# Designing a minibinder against clostridial IF-3

A phenylalanine on a helix, with methionines nearby, marked this site on the target, translation initiation factor IF-3 from Clostridia. The binder was a 75-residue helical miniprotein. All structures and effects described here came from a structural model, so they are plausible predictions that were not checked by experiment.

Target sequence (possibly a single domain): MKDYQINEQIRDRQVTLIDFEGKNLGVMSAYDAQRIADEQGLDLVKIAPQSVPPICKLMDYDKFRFDSIKKEKEAKKNQKIVKIKEVQLSIVIDVGDINVKAKKANGFIADGDKVRVVIRMRGRQNKRPELGMKVMEQFFQKIEGAVMEQAPAIEGNTIKMQLAPAKK

Starting binder: SSEIEELIAQMEALMIELEQNPGLEELMRINKEYKEAFQKLYRILIEKGLEKMRKIVISNYFTFIIVFLMRLEAQ

A model of the two together, with the target as the first chain:
């Protein structure tokens, strides 16, 4: 929630005043702008401090704050977060362990998450990347409900692939 | 199904080109085109529920990747 300078906090000599209904009342002293706010039972709120002179608006600041907080909470509540879960495979993984890892990945995909599949190659394994590709193939063959968002690629000593849930 | 057959034929032709030991520029083109064709075909096979063909196409794609990496290393 953004905090605005209001009323006596506004120390500028001149401001551009916008009334409650949005009409530009022109440039005037901050004193005169505050008097207009007081006469209408409203607050003087500096909405554009970067302007020269700064732009102030007449409003009910308490209501504005409550409405802004409420809108922010609703936006947070409605925000959809797509998570990327990582699944690591050993280059020497056996079929039973591939099945376990694939089941875990399928669970993430069913939940609507993306899956990053990673094989780290160590030492002499870097000379045999085809072995890692075979593991990736065996793994991907057991995946359901996903598309290959990023194809398998070798980056340094790792093989990476990214999966996303199919449609929806 | 005509689209499936066209994509399979395209991927087979690209594999033949790859096996003819192309230069670096052609190698990158072949990889890009094969990847694009695979992604289109894979989506169609999922949508149509063609499970046996999907498995074959996946295996062919990973074979392509291995051969591509071998050719790239030889550059």
């Amino acid at each position: 929630m953004k905090d605005y300078q209001i009323n006596e906090q506004i120390r500028d000599r001149q401001v551009t005043l916008i009334d409650f209904e949005g009409k530009n009342l022109g440039v005037m002293s901050a004193y005169d702008a505050q008097r207009i706010a007081d006469e209408q039972g409203l607050d003087l709120v500096k909405i554009a401090p970067q302007s020269v002179p700064p732009i102030c608006k007449l409003m009910d600041y308490d209501k504005f704050r409550f409405d802004s907080i409420k809108k922010e909470k609703e936006a947070k509540k409605n925000q959809k977060i797509v998570k990327i879960k990582e699944v690591q495979l050993s280059i020497v993984i056996d079929v039973g362990d591939i099945n376990v890892k694939a089941k875990k990945a399928n669970g993430f995909i069913a939940d609507g998450d993306k899956v990053r599949v990673v094989i780290r190659m160590r030492g002499r394994q870097n000379k045999r990347p085809e072995l890692g590709m075979k593991v990736m193939e065996q793994f991907f063959q057991k995946i359901e409900g996903a598309v290959m968002e990023q194809a398998p690629a070798i980056e340094g000593n790792t093989i990476k692939m990214q999966l996303a849930p199919a449609k929806k | 199904s005509s689209e499936i057959e066209e994509l399979i034929a395209q991927m087979e032709a690209l594999m033949i080109e790859l096996e003819q030991n192309p230069g670096l520029e052609e190698l990158m083109r072949i990889n890009k085109e094969y990847k694009e064709a695979f992604q289109k075909l894979y989506r169609i096979l999922i949508e149509k529920g063609l499970e046996k063909m999907r498995k074959i196409v996946i295996s062919n794609y990973f074979t392509f990747i291995i051969v591509f990496l071998m050719r790239l290393e030889a550059q």

The binder's third helix supplied most of the initial interface, with Phe62 lying against the target's Met136, Glu137, Phe140, Met148 and Pro152. Each mutant was made from, and compared with, the best design so far, called the working design.

## Q39F

Against the target, the Q39F form was predicted to perform worse than the working design. Gln39, on binder helix 2, had only grazed target Met148, whereas Phe39 rested on Ala151. Binder Tyr42 left target Phe140 for Met148, binder Ile46 reached Val147, and binder Lys55 lost its hold on Gln141. The new contacts apparently did not make up for the disturbance.

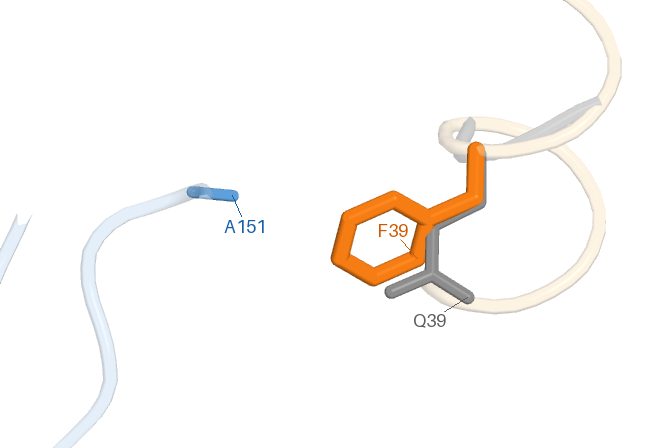
Q39F near target Ala151, with the old binder laid onto the new pose; the old side chain is gray, the new one orange and target residues blue. Each close-up shows one of several predicted models, with close polar atoms joined by dashes; the description keeps to bonds found in a majority of the models.

## E47D, S59H, F62A and L69F

This variant showed greatly reduced predicted binding. The model could not place it reliably. Binder Ser59 had hydrogen-bonded to target Glu137, Leu69 had touched target Ile154, and Glu47 had made no lasting contact. Cutting Phe62 down to alanine probably hollowed out the interface, although no swap was tested alone.

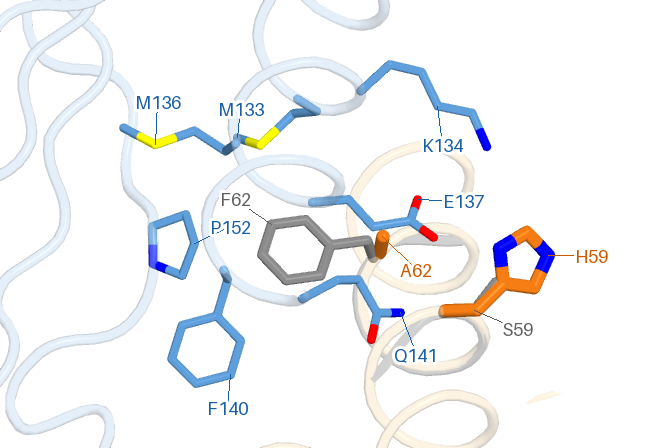
F62A and S59H laid onto the earlier pose, with target Met133, Lys134, Met136, Glu137, Phe140, Gln141 and Pro152.

## E73R

Honestly, the E73R mutant looked like a wash in the model. Glu73 on binder helix 3 had no stable partner, while Arg73 formed a salt bridge with target Glu130 but also lay against the positive Arg128. Attraction and repulsion may have cancelled. The pose shifted, with the same changes at binder Tyr42, Ile46 and Lys55 as in Q39F, so those alone did not explain that earlier loss. The swap was not kept.

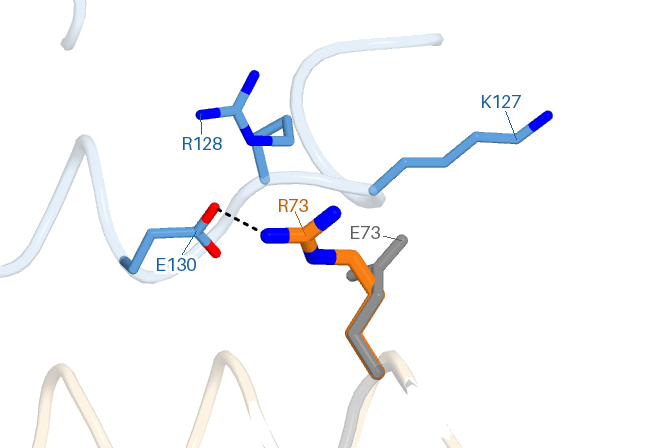
E73R with target Lys127, Arg128 and Glu130, the old binder laid onto the new pose.

## I46L, I58N and I66Q

Relative to the working design, computed binding deteriorated sharply, and no dependable pose emerged. Binder Ile58 had covered target Phe140 and Gln141, and binder Ile66 had met Glu130 and Met133, while Ile46 had no regular partner. Putting polar amides at two greasy contact positions was the likely problem.

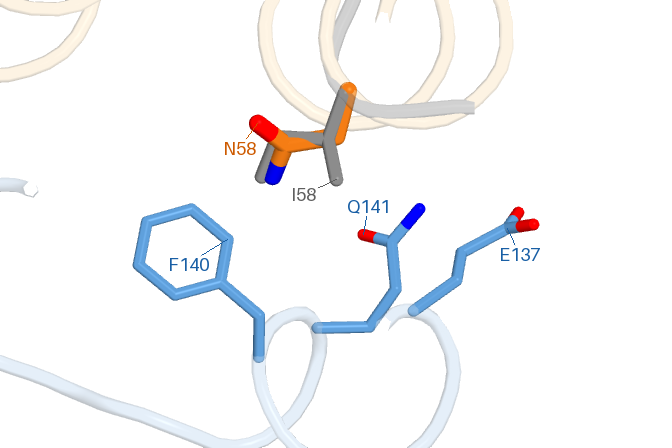
I58N laid onto the earlier pose, beside target Glu137, Phe140 and Gln141.

## K35I, F38R, I58N and L69M

When introduced together, these swaps severely impaired predicted binding and left the pose uncertain. Binder Lys35 and Phe38 had only brushed target Ala151 and Met148, respectively, and Leu69 had leaned on target Ile154. I58N was shared with the previous mutant, which suggested, without proving, that asparagine suited the target's Phe140 ring poorly.

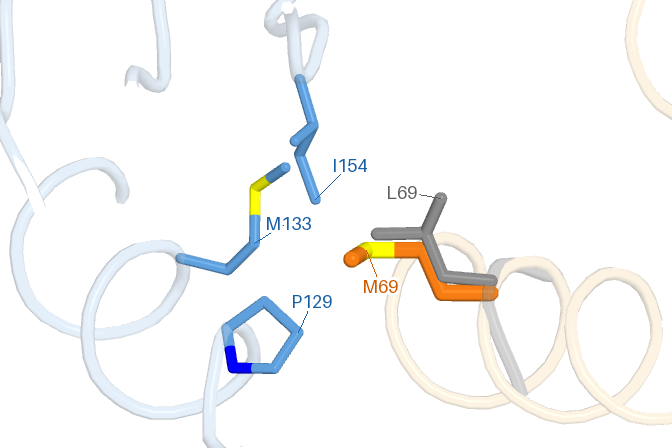
L69M laid onto the earlier pose, near target Pro129, Met133 and Ile154.

## F38M, Y42F, I46T and S59R

This form performed worse than the working design in the prediction. Binder Phe42 still met target Phe140, but Met38 lost the light touch on target Met148, and Thr46 stayed out of contact. Binder Arg59 lay against Glu137 without serine's hydrogen bond, so opposite charges did not guarantee a salt bridge. These losses may have outweighed a new hydrogen bond from binder Arg54 to the backbone of target Ile143.

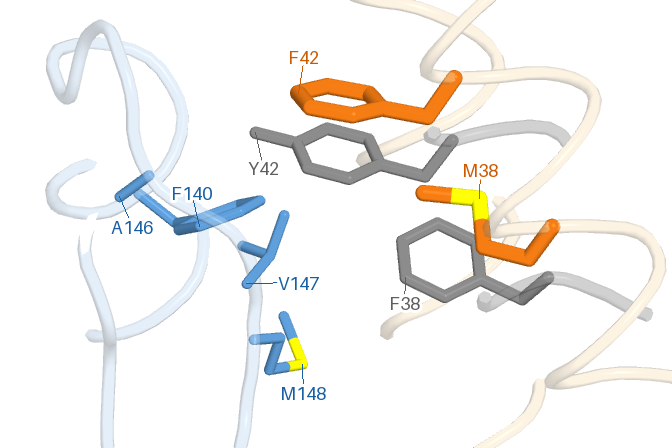
Y42F and F38M with target Phe140, Ala146, Val147 and Met148.

## L69I

The L69I variant showed essentially unchanged predicted binding. From binder helix 3, both isomers contacted target Ile154, so the position seemed indifferent to where the side chain branched. The starting sequence remained the working design.

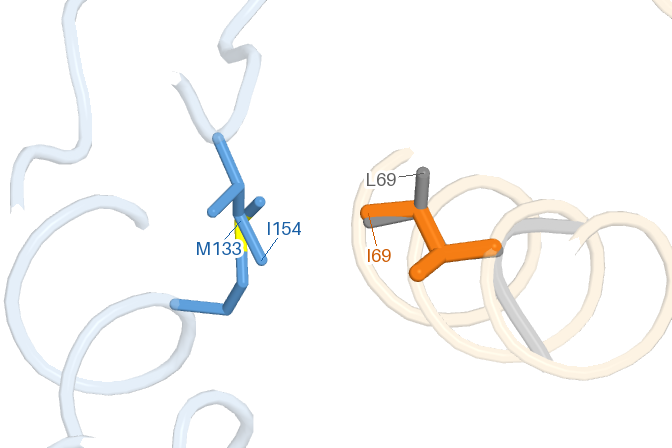
L69I with target Met133 and Ile154, the old binder laid onto the new pose.

## S59Y, F62K, I65Y and I66R

In the model, this mutant looked like a big step backward, with no trustworthy placement. All the swaps lay on the binding face of helix 3, where Ile65 had sat against target Met133 and Pro152. Lys62 and Arg66 put charges where hydrophobic side chains had covered target methionines, and burying those charges was probably costly despite the nearby glutamates.

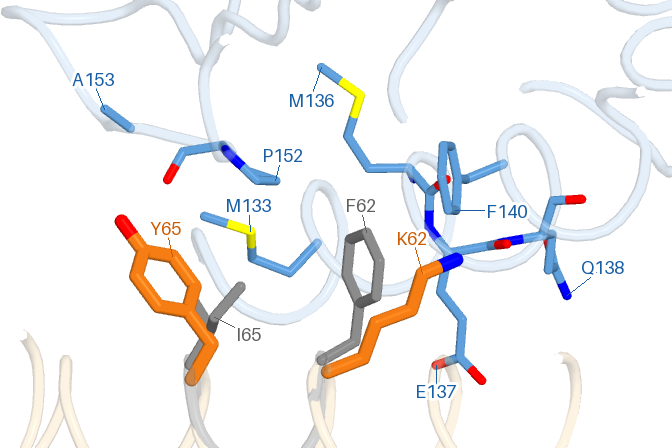
F62K and I65Y laid onto the earlier pose, with target Met133, Met136, Glu137, Gln138, Phe140, Pro152 and Ala153.

## K35R, Y42Q, F62Y and I65F

Predicted binding fell steeply relative to the working design, and the pose could not be settled. Binder Lys35 had been peripheral, but Y42Q removed a ring from beside target Phe140. Tyr62 added a hydroxyl in a largely nonpolar spot, and Phe65 added bulk next to it. Any of these could have contributed.

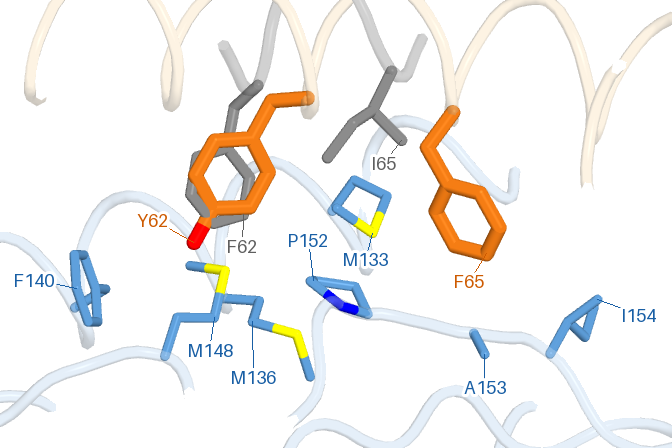
F62Y and I65F with target Met133, Met136, Phe140, Met148, Pro152, Ala153 and Ile154.

## K55R, Y61F and L69N

Introduced into helix 3, these swaps improved modelled binding. Binder Arg55 kept the contact and backbone hydrogen bond with target Gln141, Phe61 stayed on target Met148, and Asn69 stayed on target Ile154. Shedding a hydroxyl beside methionine may have helped, but the unchanged contacts did not explain the gain. This became the working design.

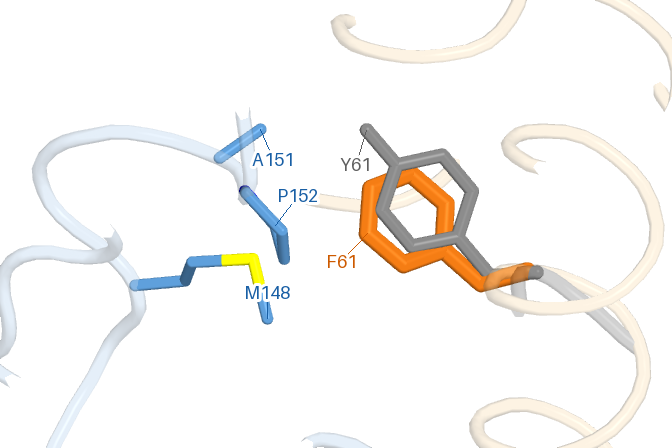
Y61F with target Met148, Ala151 and Pro152.

## Q39F on the updated design

This time the Q39F form was predicted to perform far worse than the working design. Here binder Gln39 had hydrogen-bonded to the backbone of target Met148. Phe39 touched Met148 and Ala151 but could not supply that bond, and binder Phe38 lost Met148 too. Those losses plausibly outweighed the gains, in which binder Tyr42 reached target Val147 and the Met148 backbone, and binder Phe61 reached Ala151.

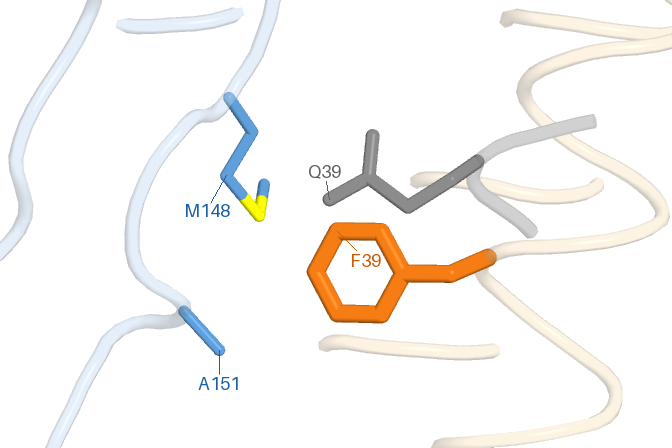
Q39F beside target Met148 and Ala151.

## Q39R, S59F and F62L

This variant showed much weaker computed binding and no reliable pose. It replaced binder Gln39 and Ser59, the hydrogen-bond partners of target Met148 and Glu137. Leucine kept position 62 hydrophobic but probably could not cover as much surface as the ring had.

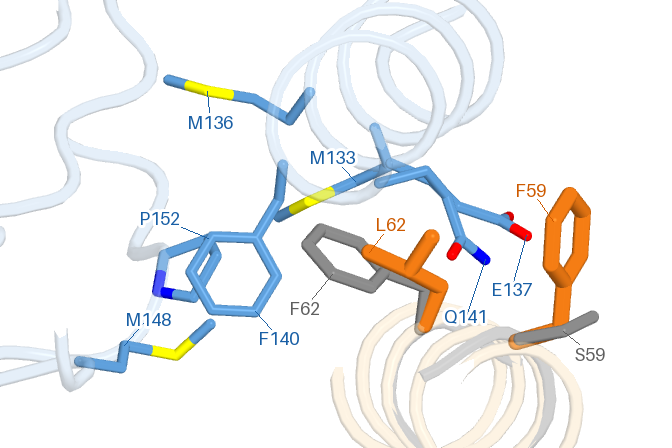
F62L and S59F laid onto the earlier pose, with target Met133, Met136, Glu137, Phe140, Gln141, Met148 and Pro152.

## E73R on the updated design

Here the E73R mutant looked like an improvement in the model. Binder Glu73 had again lacked a partner, but Arg73 now rested on target Pro129, without the earlier salt bridge or the close approach to Arg128. The nearby L69N swap might have altered its surroundings, though that was not isolated. Arg73 was carried forward.

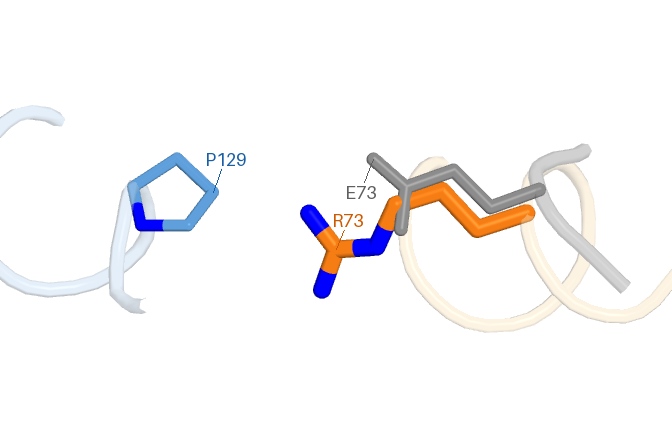
E73R beside target Pro129.

## Y42L, I58H and R73Y

Relative to the working design, expected binding deteriorated badly, and the model found no convincing arrangement. Binder Tyr42 and Ile58 had both contacted target Phe140, so changing them together probably spoiled the fit around that ring. Replacing Arg73, which had met target Pro129, may have added to the cost.

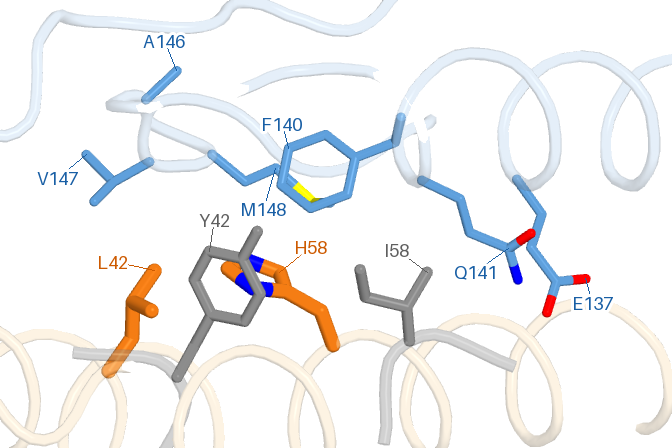
I58H and Y42L with target Glu137, Phe140, Gln141, Ala146, Val147 and Met148.

## E17R, Q39F, Y42H and V67L

When introduced together, these swaps improved predicted binding, and all were kept. Binder Phe39 traded glutamine's hydrogen bond for contact with target Met148 and Ala151, His42 stayed on target Phe140, and Ile46 gained target Ala166. Arg17 on helix 1 and Leu67 on helix 3, like their predecessors, made no lasting target contact.

Both times Q39F had come alone, it had ranked lower and binder Tyr42 had bonded to the backbone of target Met148. The smaller histidine may have accommodated Phe39 better, but no mutant tested that pair by itself.

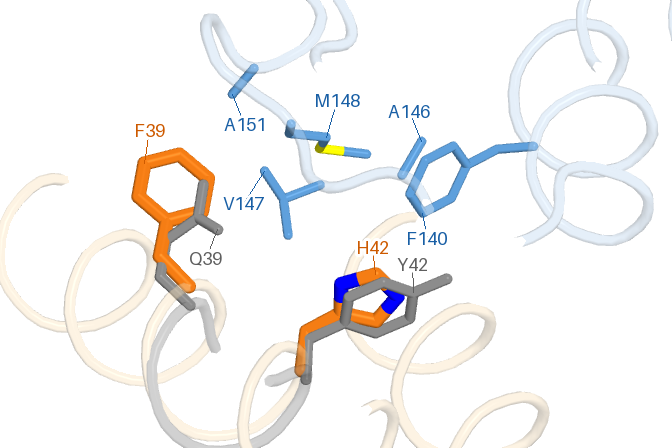
Y42H and Q39F with target Phe140, Ala146, Val147, Met148 and Ala151.

## The resulting design

That last mutant was the best overall, with far better predicted binding than the start and a confidently modelled interface. It carried E17R, Q39F, Y42H, K55R, Y61F, V67L, L69N and E73R.

Final binder: SSEIEELIAQMEALMIRLEQNPGLEELMRINKEYKEAFFKLHRILIEKGLEKMRRIVISNFFTFIILFNMRLRAQ

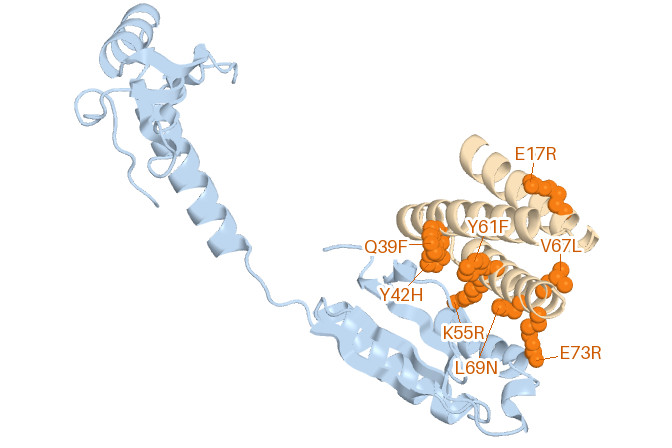
The whole final complex, with the target pale blue, the binder pale orange and side chains that differ from the start as orange spheres.

## What this target wants from a binder

The predictions favored a hydrophobic face on binder helix 3: Phe62 in the middle, Ile58 against target Phe140, Phe61 against target Met148, and Ile65 and Ile66 over target Met133. Beside it, binder Ser59 and Arg55 supplied hydrogen bonds with target Glu137 and Gln141.

On helix 2, they favored Phe38 at target Met148 and a ring at position 42 against target Phe140, with binder Arg43 and Ile46 meeting target Ala166 in the final model. Position 69 accepted leucine, isoleucine or asparagine. Phe39 and Arg73 depended on context, and Arg73 was not among the final contacts.

The main thing to avoid was replacing binder Phe62 or putting polar side chains at positions 58 and 66. Those swaps always came with others, but every mutant containing one was predicted to bind far worse.